# Fitting an antibody to a helix-turn-helix regulator

How can one binder satisfy a surface that mixes positive and negative charges, aromatic rings and exposed backbone? Charged and polar groups need partners to replace the water they lose, while rings favor close nonpolar packing. Here that surface belongs to a helix-turn-helix transcriptional regulator from Eubacteriales, and the binder is an antibody Fv.

Target sequence: MNEFLLKFRKEKKLTQEEFSDLLGITLTYYSKIELGLRNPSYNFLNKFKSAFPNASIDDIFFRQYVHEMCS

Starting design: VH: QVQLQQSGAELVKPGASVKLSCKASGYTSTDLNIQWVKQRPGQGLEWIGEIEDDEGDANYNQKFKGKATLTVDTSSSTAYMQLSSLTSEDSAVYYCANFVFFILYWGQGTTLTVSS VL: DVVMTQTPLSLPVSLGDQASISCRSSQSLLGSNGNNYLHWYLQKPGQSPKLLIYKASNRYSGVPDRFSGSGSGTDFTLKISRVEAEDLGVYFCSQLLFFTPTFGGGTKLEIK

Co-folded model of the target and the binder:
Amino acid sequence: MNEFLLKFRKEKKLTQEEFSDLLGITLTYYSKIELGLRNPSYNFLNKFKSAFPNASIDDIFFRQYVHEMCS
Amino acid sequence: QVQLQQSGAELVKPGASVKLSCKASGYTSTDLNIQWVKQRPGQGLEWIGEIEDDEGDANYNQKFKGKATLTVDTSSSTAYMQLSSLTSEDSAVYYCANFVFFILYWGQGTTLTVSS
Amino acid sequence: DVVMTQTPLSLPVSLGDQASISCRSSQSLLGSNGNNYLHWYLQKPGQSPKLLIYKASNRYSGVPDRFSGSGSGTDFTLKISRVEAEDLGVYFCSQLLFFTPTFGGGTKLEIK
């Protein structure tokens, strides 16, 4: 579970479906990222940054646990 | 940590095609995301594109559309890059890398030589 | 595309010297969140590139404190306070968060 992404979406008061539509990706693909079953790709991060230009992408997706996700 | 093992050096003739491979191993909690980068002597590094194993969609640098084709075999955790219509300009070291946010975890590189 | 211009292309030094490498981007790498999405890599001879500095000024895990990054927007600098033999190689700046990832042309740090 990517709890920071979950919190970010809930602060915006959007469902997963609404959020994925806003990002221009499928619900299934978004759900995997939020559940922590998939690392965000470069393409996903660009779409996210375009939709939420003021968001801190590194705080949401890549905190100091990056090494744990890669090990 | 993801470990990437690339296929061996290739010597090919102009006009041919080649398929380079990049096999991922190691423990990860997520799906595969592979970047491809070209390095020619004196020309630095050029991003070719990325591919993800779940949707099979590739994202290309405009300069490499029509030259490179990226695919992935999820069952073997192996990404592939096919380079077509080879010329001497395609002679380079090609890296695959795993992208985790702003960090690239690089394979060892594959040297491609296109000799006329 | 964001063009990344590094200077110098070659930087001969003596061991113990300070080294300074410049990177300029054709557009601002400063996000509205205050982060600069500029990263530095070192490629030692015969090796793949390794991360040194992320987000302009943050040292990656295990990178010695003689490496420091600074700058904002379009102008960035990597400094090595006292060059050691293990620091030799080619240094690249990069941006990896815009549509097309791009890299600087590289700076070869070598012993004169």

All structures and binding changes here are computed by a model, not measured. Numbering is sequential along each chain. Binder residues are marked heavy or light, and all others belong to the target. Each round mutates the current lead, initially the starting design, and mutations carry forward only when the result ranks higher.

## The CDR3 loops and their neighbors

Round 1. Heavy Glu55 hydrogen-bonds to target Thr26 and rests against Tyr29, while heavy Phe101 contacts Phe62. What does heavy E55L/F101M do?

Prediction: The rank is about the same. In a shifted pose, the leucine meets Ile25 and Tyr29 and the methionine meets Tyr65, so new packing may offset the lost hydrogen bond.

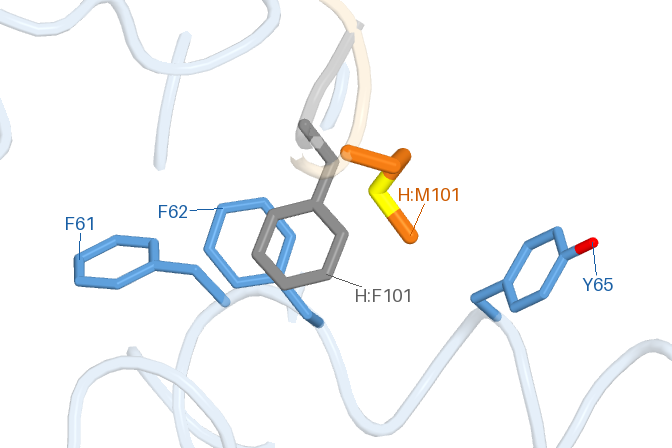
Heavy F101M, with the old side chain in gray, the new one in orange, and target Phe61, Phe62 and Tyr65 in blue. These views use one predicted model apiece and draw its polar contacts as dashes; the text goes by what most predictions agree on, which may be fewer bonds.

Round 2. Heavy Tyr27 has no consistent target contact, and light Phe98 makes a backbone hydrogen bond to Tyr42. How does heavy Y27Q/light F98I fare?

Prediction: It ties with the current lead. The glutamine also finds no partner, and the isoleucine only grazes Tyr42. Target Arg38 trades a salt bridge from heavy Asp54 for a backbone hydrogen bond from heavy Leu32, perhaps an even exchange.

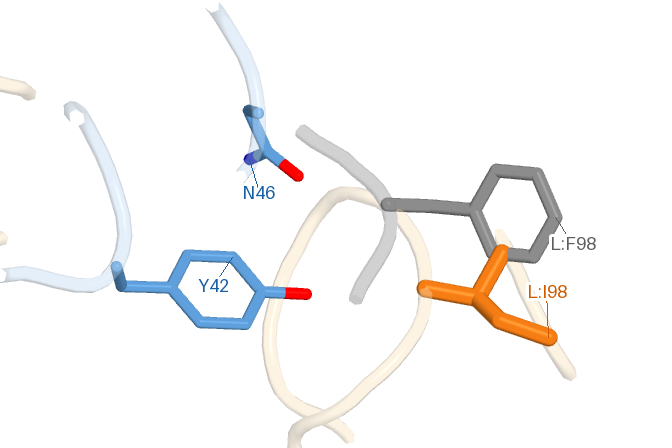
Light F98I beside target Tyr42 and Asn46.

Round 3. Heavy F101D/light F98G replaces the residues that contact Phe62 and Tyr42, respectively. What follows?

Prediction: Computed binding hardly changes. The pose shifts, placing the aspartate against Tyr65 and giving the glycine a backbone hydrogen bond to Asn46. Heavy Gln35, heavy Trp47 and light Phe99 close around Tyr42, possibly compensating.

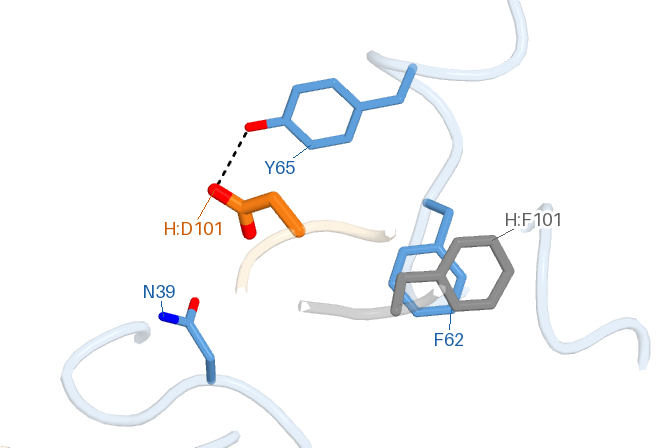
Heavy F101D with target Asn39, Phe62 and Tyr65.

Round 4. Heavy Val100 only brushes Asn39. What is the effect of heavy V100P?

Prediction: The rank holds steady. A backbone hydrogen bond to Tyr42 appears at the proline, and light Asn33 bonds to Ser56. Such bonds may merely repay the cost of removing water.

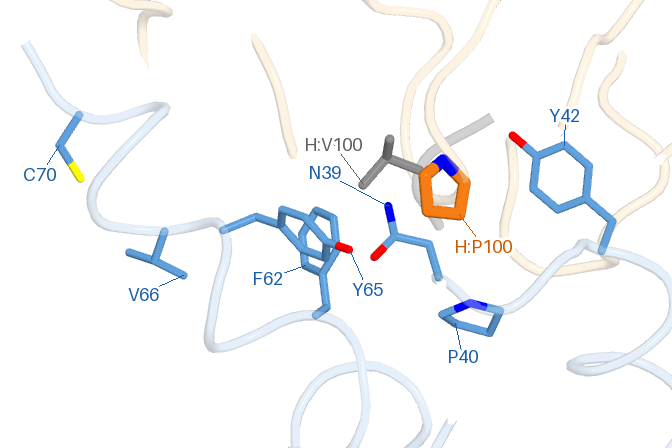
Heavy V100P among target Asn39, Pro40, Tyr42 and Tyr65.

## CDR-H2 and the surface around target Tyr42

Round 5. Heavy Glu50 lies against Tyr42 and hydrogen-bonds to the backbone of Tyr42 and Asn43. How does heavy E50I compare?

Prediction: It ranks far lower, and no reliable pose emerges. Isoleucine's side chain cannot accept hydrogen bonds, so it probably leaves the target's backbone amides unsatisfied.

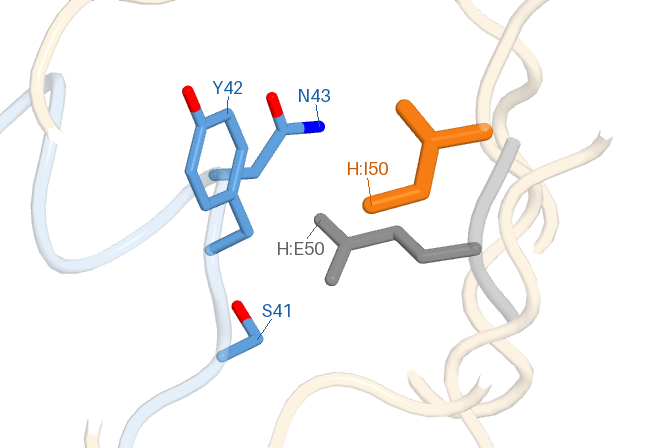
Heavy E50I near target Ser41, Tyr42 and Asn43.

Round 6. Heavy Glu55 contacts Thr26 and Tyr29, whereas light Ser32 has no regular partner. What happens with heavy E55F/light S32T?

Prediction: Modelled binding is essentially unchanged. The phenylalanine touches Ile25, Tyr29, Asn43 and Lys47, and the threonine skims Ser56. As in round 1, nonpolar packing seems able to stand in for the Thr26 hydrogen bond.

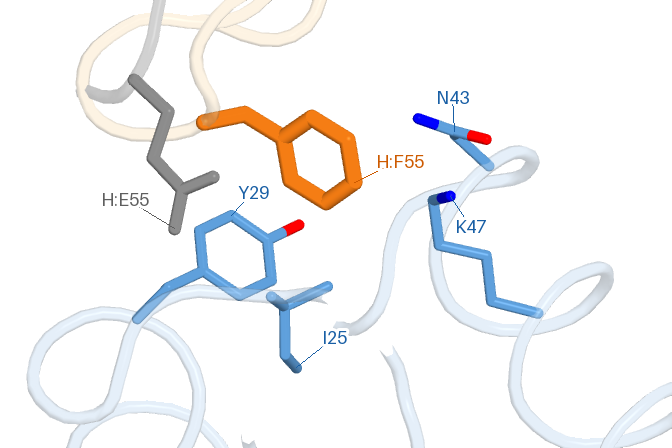
Heavy E55F with target Ile25, Tyr29, Asn43 and Lys47.

Round 7. Light Phe98 bonds to Tyr42 through its backbone. Does light F98W alter the ranking?

Prediction: Not appreciably. Tryptophan keeps that bond and reaches Lys49 and Ile57, while heavy Asp54 loses packing with Arg38. Isoleucine and glycine also appear here in tied designs, suggesting that this side chain matters little.

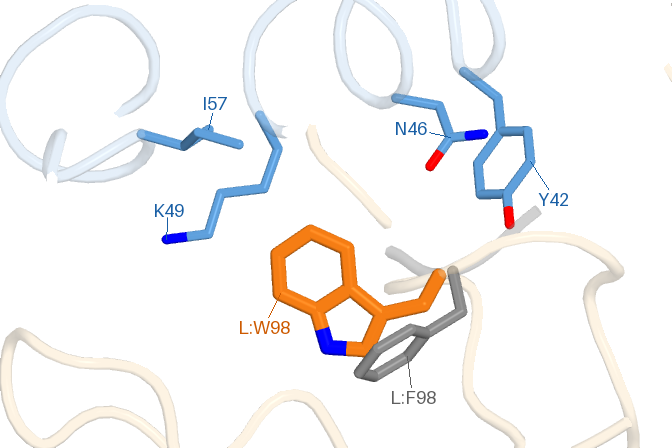
Light F98W beside target Tyr42, Asn46, Lys49 and Ile57.

Round 8. Heavy Asp31 touches Arg38, and heavy Phe99 sits against Ser41, Tyr42 and Leu45. What comes of heavy D31F/F99R?

Prediction: The pair is predicted to weaken binding greatly, leaving the pose uncertain. Placing a charge beside Leu45 could be costly, as could removing an acid near Arg38, but the two effects cannot be separated.

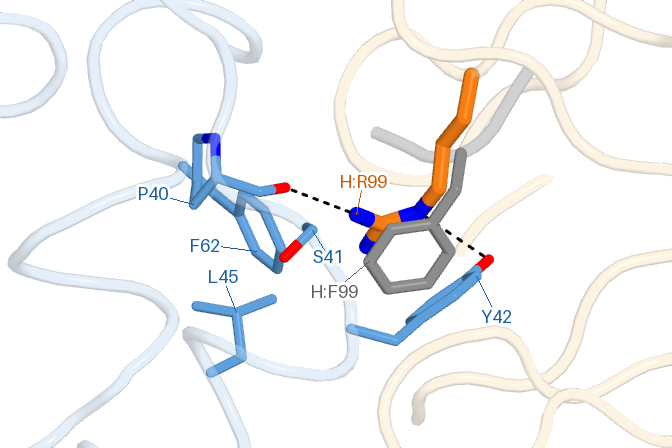
Heavy F99R near target Ser41, Tyr42 and Leu45.

Round 9. Heavy Glu52 forms a salt bridge with Arg38 and hydrogen-bonds to Tyr29 and Ser41. Where does heavy E52Y rank?

Prediction: Far lower, with no dependable model of the complex. A bulky, neutral ring probably cannot replace a carboxylate in this polar network.

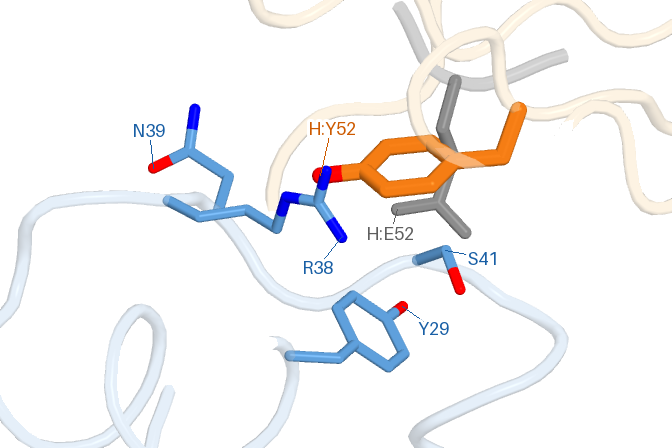
Heavy E52Y with target Tyr29, Arg38, Asn39 and Ser41.

## CDR-L1 and the CDR3 loops

Round 10. Light Asn35 hydrogen-bonds to target Asp58. What does light N35S do?

Prediction: It is predicted to strengthen binding and becomes the current lead. The shorter serine makes no consistent target contact in this model, so the contacts do not explain the gain.

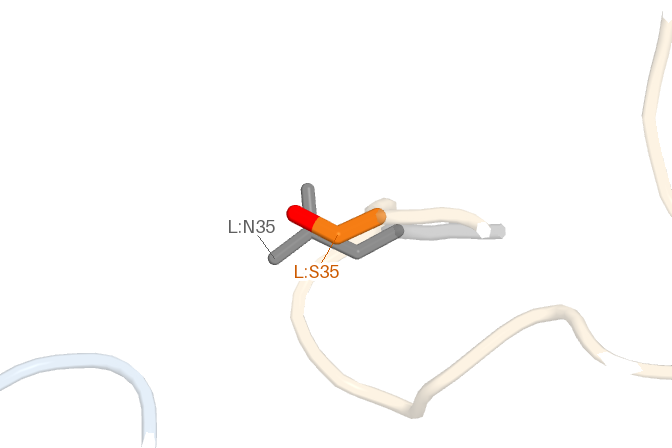
Light N35S, with no target residue close enough to draw.

Round 11. Heavy Phe101 now rests against Asn39 and Tyr65. How does heavy F101R fare?

Prediction: It ranks level with the current lead. Arginine hydrogen-bonds to Asn39 and lies along Phe62 and Tyr65, while heavy Glu52 loses its salt bridge to Arg38. Gains and losses may cancel.

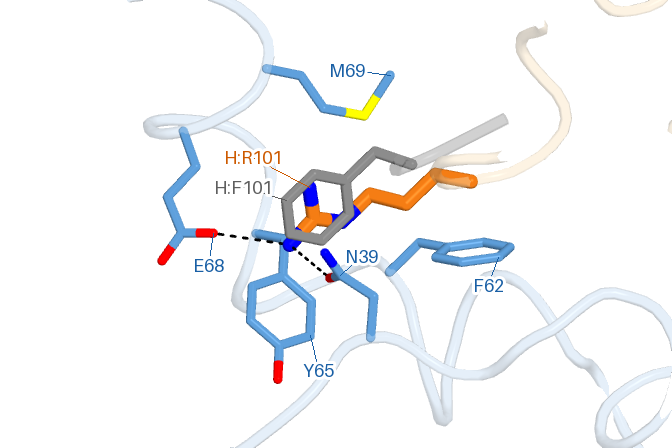
Heavy F101R among target Asn39, Phe62 and Tyr65.

Round 12. Light Ser32 grazes Ser56, and light Leu97 has only glancing contact with Tyr42, Lys49 and Ile57. What follows from light S32Y/L97V?

Prediction: The design ranks far lower and cannot be placed reliably. Such faint contacts do not explain this. The tyrosine may crowd the interface or the valine may disturb its loop, but neither is tested alone.

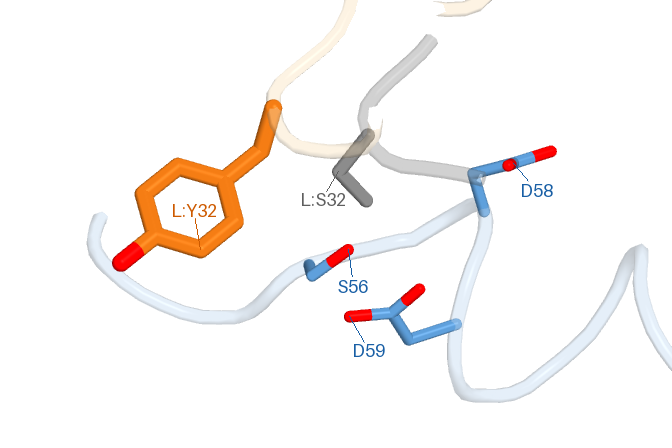
Light S32Y near target Ser56, Asp58 and Asp59.

Round 13. Heavy Asp57 lacks a regular target partner, while light Pro101 leans on Tyr42. What about heavy D57S/light P101G?

Prediction: Expected binding stays about the same. The serine remains unengaged, and the glycine makes a backbone hydrogen bond to Tyr42, which may replace the proline's packing.

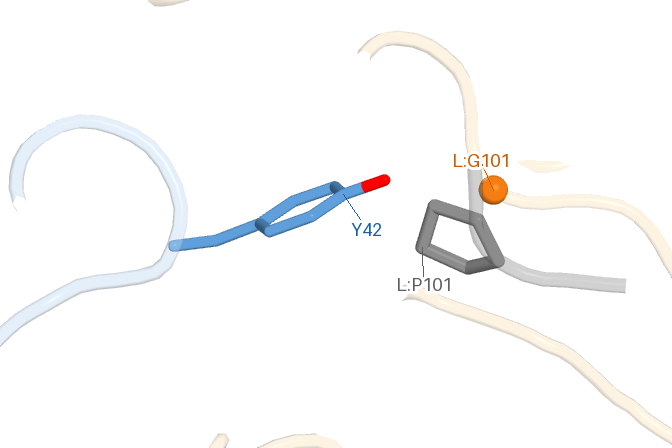
Light P101G beside target Tyr42.

## The acidic and aromatic patches

Round 14. Heavy Glu50 holds the backbone of Tyr42 and Asn43, and heavy Phe101 contacts Asn39 and Tyr65. What does heavy E50K/F101T do?

Prediction: It is predicted to weaken binding sharply, and no trustworthy pose results. Lysine, whose charged amine cannot accept hydrogen bonds, is the likelier cause, since heavy E50I alone ranks far lower and heavy position 101 accepts varied residues.

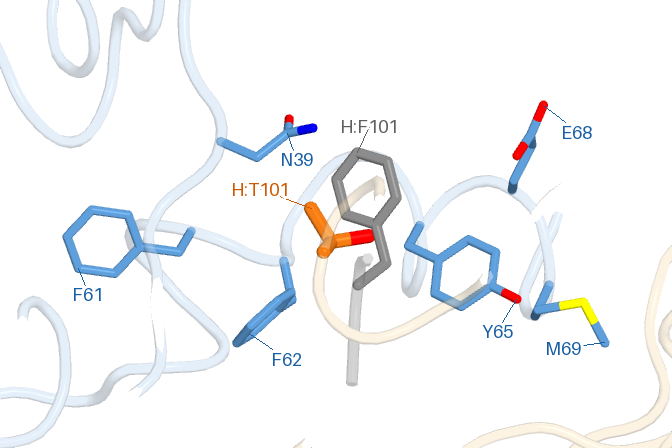
Heavy F101T with target Asn39, Phe61, Phe62 and Tyr65.

Round 15. Heavy Glu52 bonds to Tyr29, Ser41 and Arg38, and heavy Phe99 touches Ser41 and Tyr42. How does heavy E52M/F99W compare?

Prediction: It ranks lower. Methionine touches the same residues without the hydrogen bonds or salt bridge, while tryptophan keeps the phenylalanine's contacts. Lost polar bonding is the likely reason, consistent with round 9, though the larger ring could contribute.

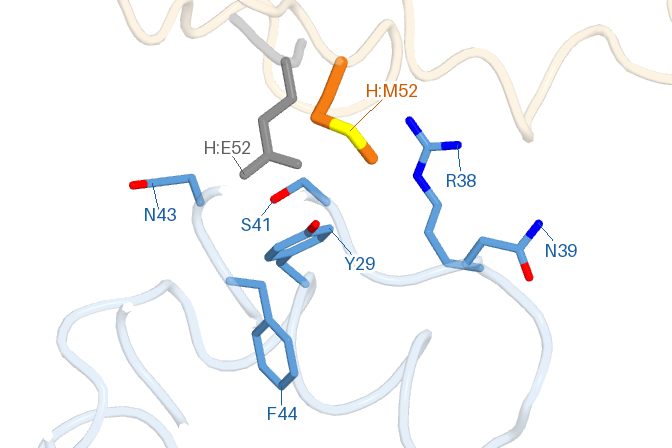
Heavy E52M near target Tyr29, Arg38 and Ser41.

Round 16. Heavy Asp54 touches Tyr29 and forms salt bridges with Lys32 and Arg38, while light Asn33 brushes Asp58 and Asp59. What comes of heavy D54E/light N33E?

Prediction: The pair ranks higher and joins the current lead. Heavy Glu54 lies along Tyr29, Lys32 and Arg38, keeping only the Lys32 salt bridge. Light Glu33 meets Ser56, and heavy Phe101 reaches Phe61, although heavy Glu52 loses its hydrogen bonds. Longer side chains may pack better, but neither mutation can be credited alone.

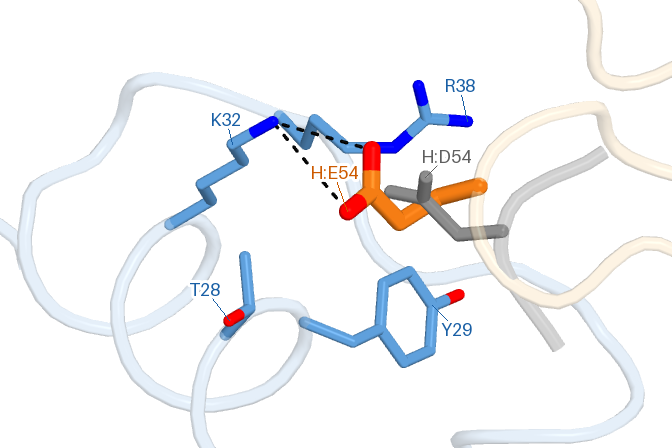
Heavy D54E with target Thr28, Tyr29, Lys32 and Arg38.

Round 17. Heavy Ile103 contacts Met69, and light Phe99 skims Tyr42 and Asn46. What is the effect of heavy I103F/light F99V?

Prediction: Binding is predicted to strengthen, and both mutations are kept. The new phenylalanine has no regular target contact, and the valine still only skims Tyr42 and Asn46. The benefit may be indirect, as heavy Glu52 regains its hydrogen bonds and heavy Phe101 reaches Leu45.

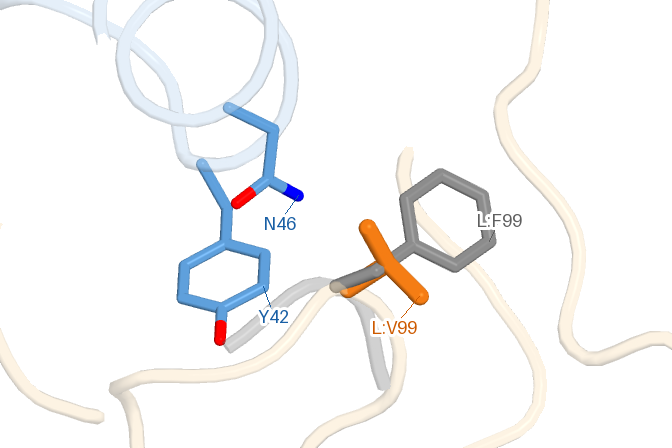
Light F99V beside target Tyr42 and Asn46.

## The whole interface

The best design carries heavy D54E/I103F and light N33E/N35S/F99V. It ranks far higher than the start, and its interface is predicted with moderate confidence.

Final design: VH: QVQLQQSGAELVKPGASVKLSCKASGYTSTDLNIQWVKQRPGQGLEWIGEIEDEEGDANYNQKFKGKATLTVDTSSSTAYMQLSSLTSEDSAVYYCANFVFFFLYWGQGTTLTVSS VL: DVVMTQTPLSLPVSLGDQASISCRSSQSLLGSEGSNYLHWYLQKPGQSPKLLIYKASNRYSGVPDRFSGSGSGTDFTLKISRVEAEDLGVYFCSQLLFVTPTFGGGTKLEIK

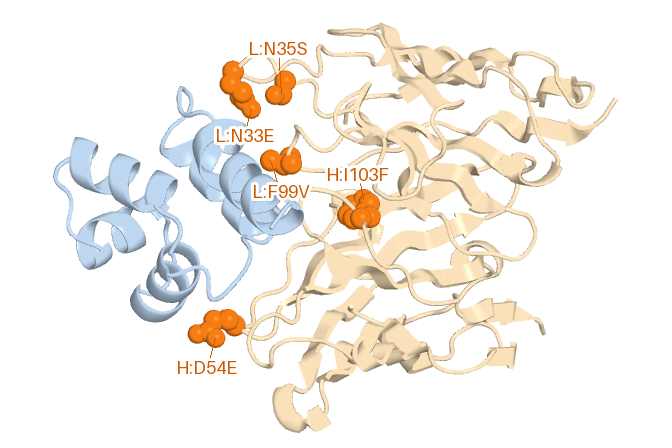
The final complex, with the target in pale blue, the binder in pale orange and mutated side chains as orange spheres.

The predictions favor an acidic CDR-H2, with heavy Glu50 on the backbone of Tyr42 and Asn43, heavy Glu52 linking Tyr29, Ser41 and Arg38, and heavy Asp53 and heavy Glu54 pairing with Arg38 and Lys32, respectively. They also favor keeping heavy Phe99 against Tyr42 and Leu45. Heavy Phe101 covers Phe61, Phe62 and Tyr65, but tolerates substitution, as do heavy position 55 and light position 98.

At light position 35 they favor serine, which hydrogen-bonds to Asp58 in the final model. Light Tyr37 and light Lys55 also engage that aspartate, while light Glu33 brings a like charge close to it, so its individual value is uncertain.

Above all, the predictions argue against losing the carboxylates at heavy positions 50 and 52, and against the combinations heavy D31F/F99R and light S32Y/L97V.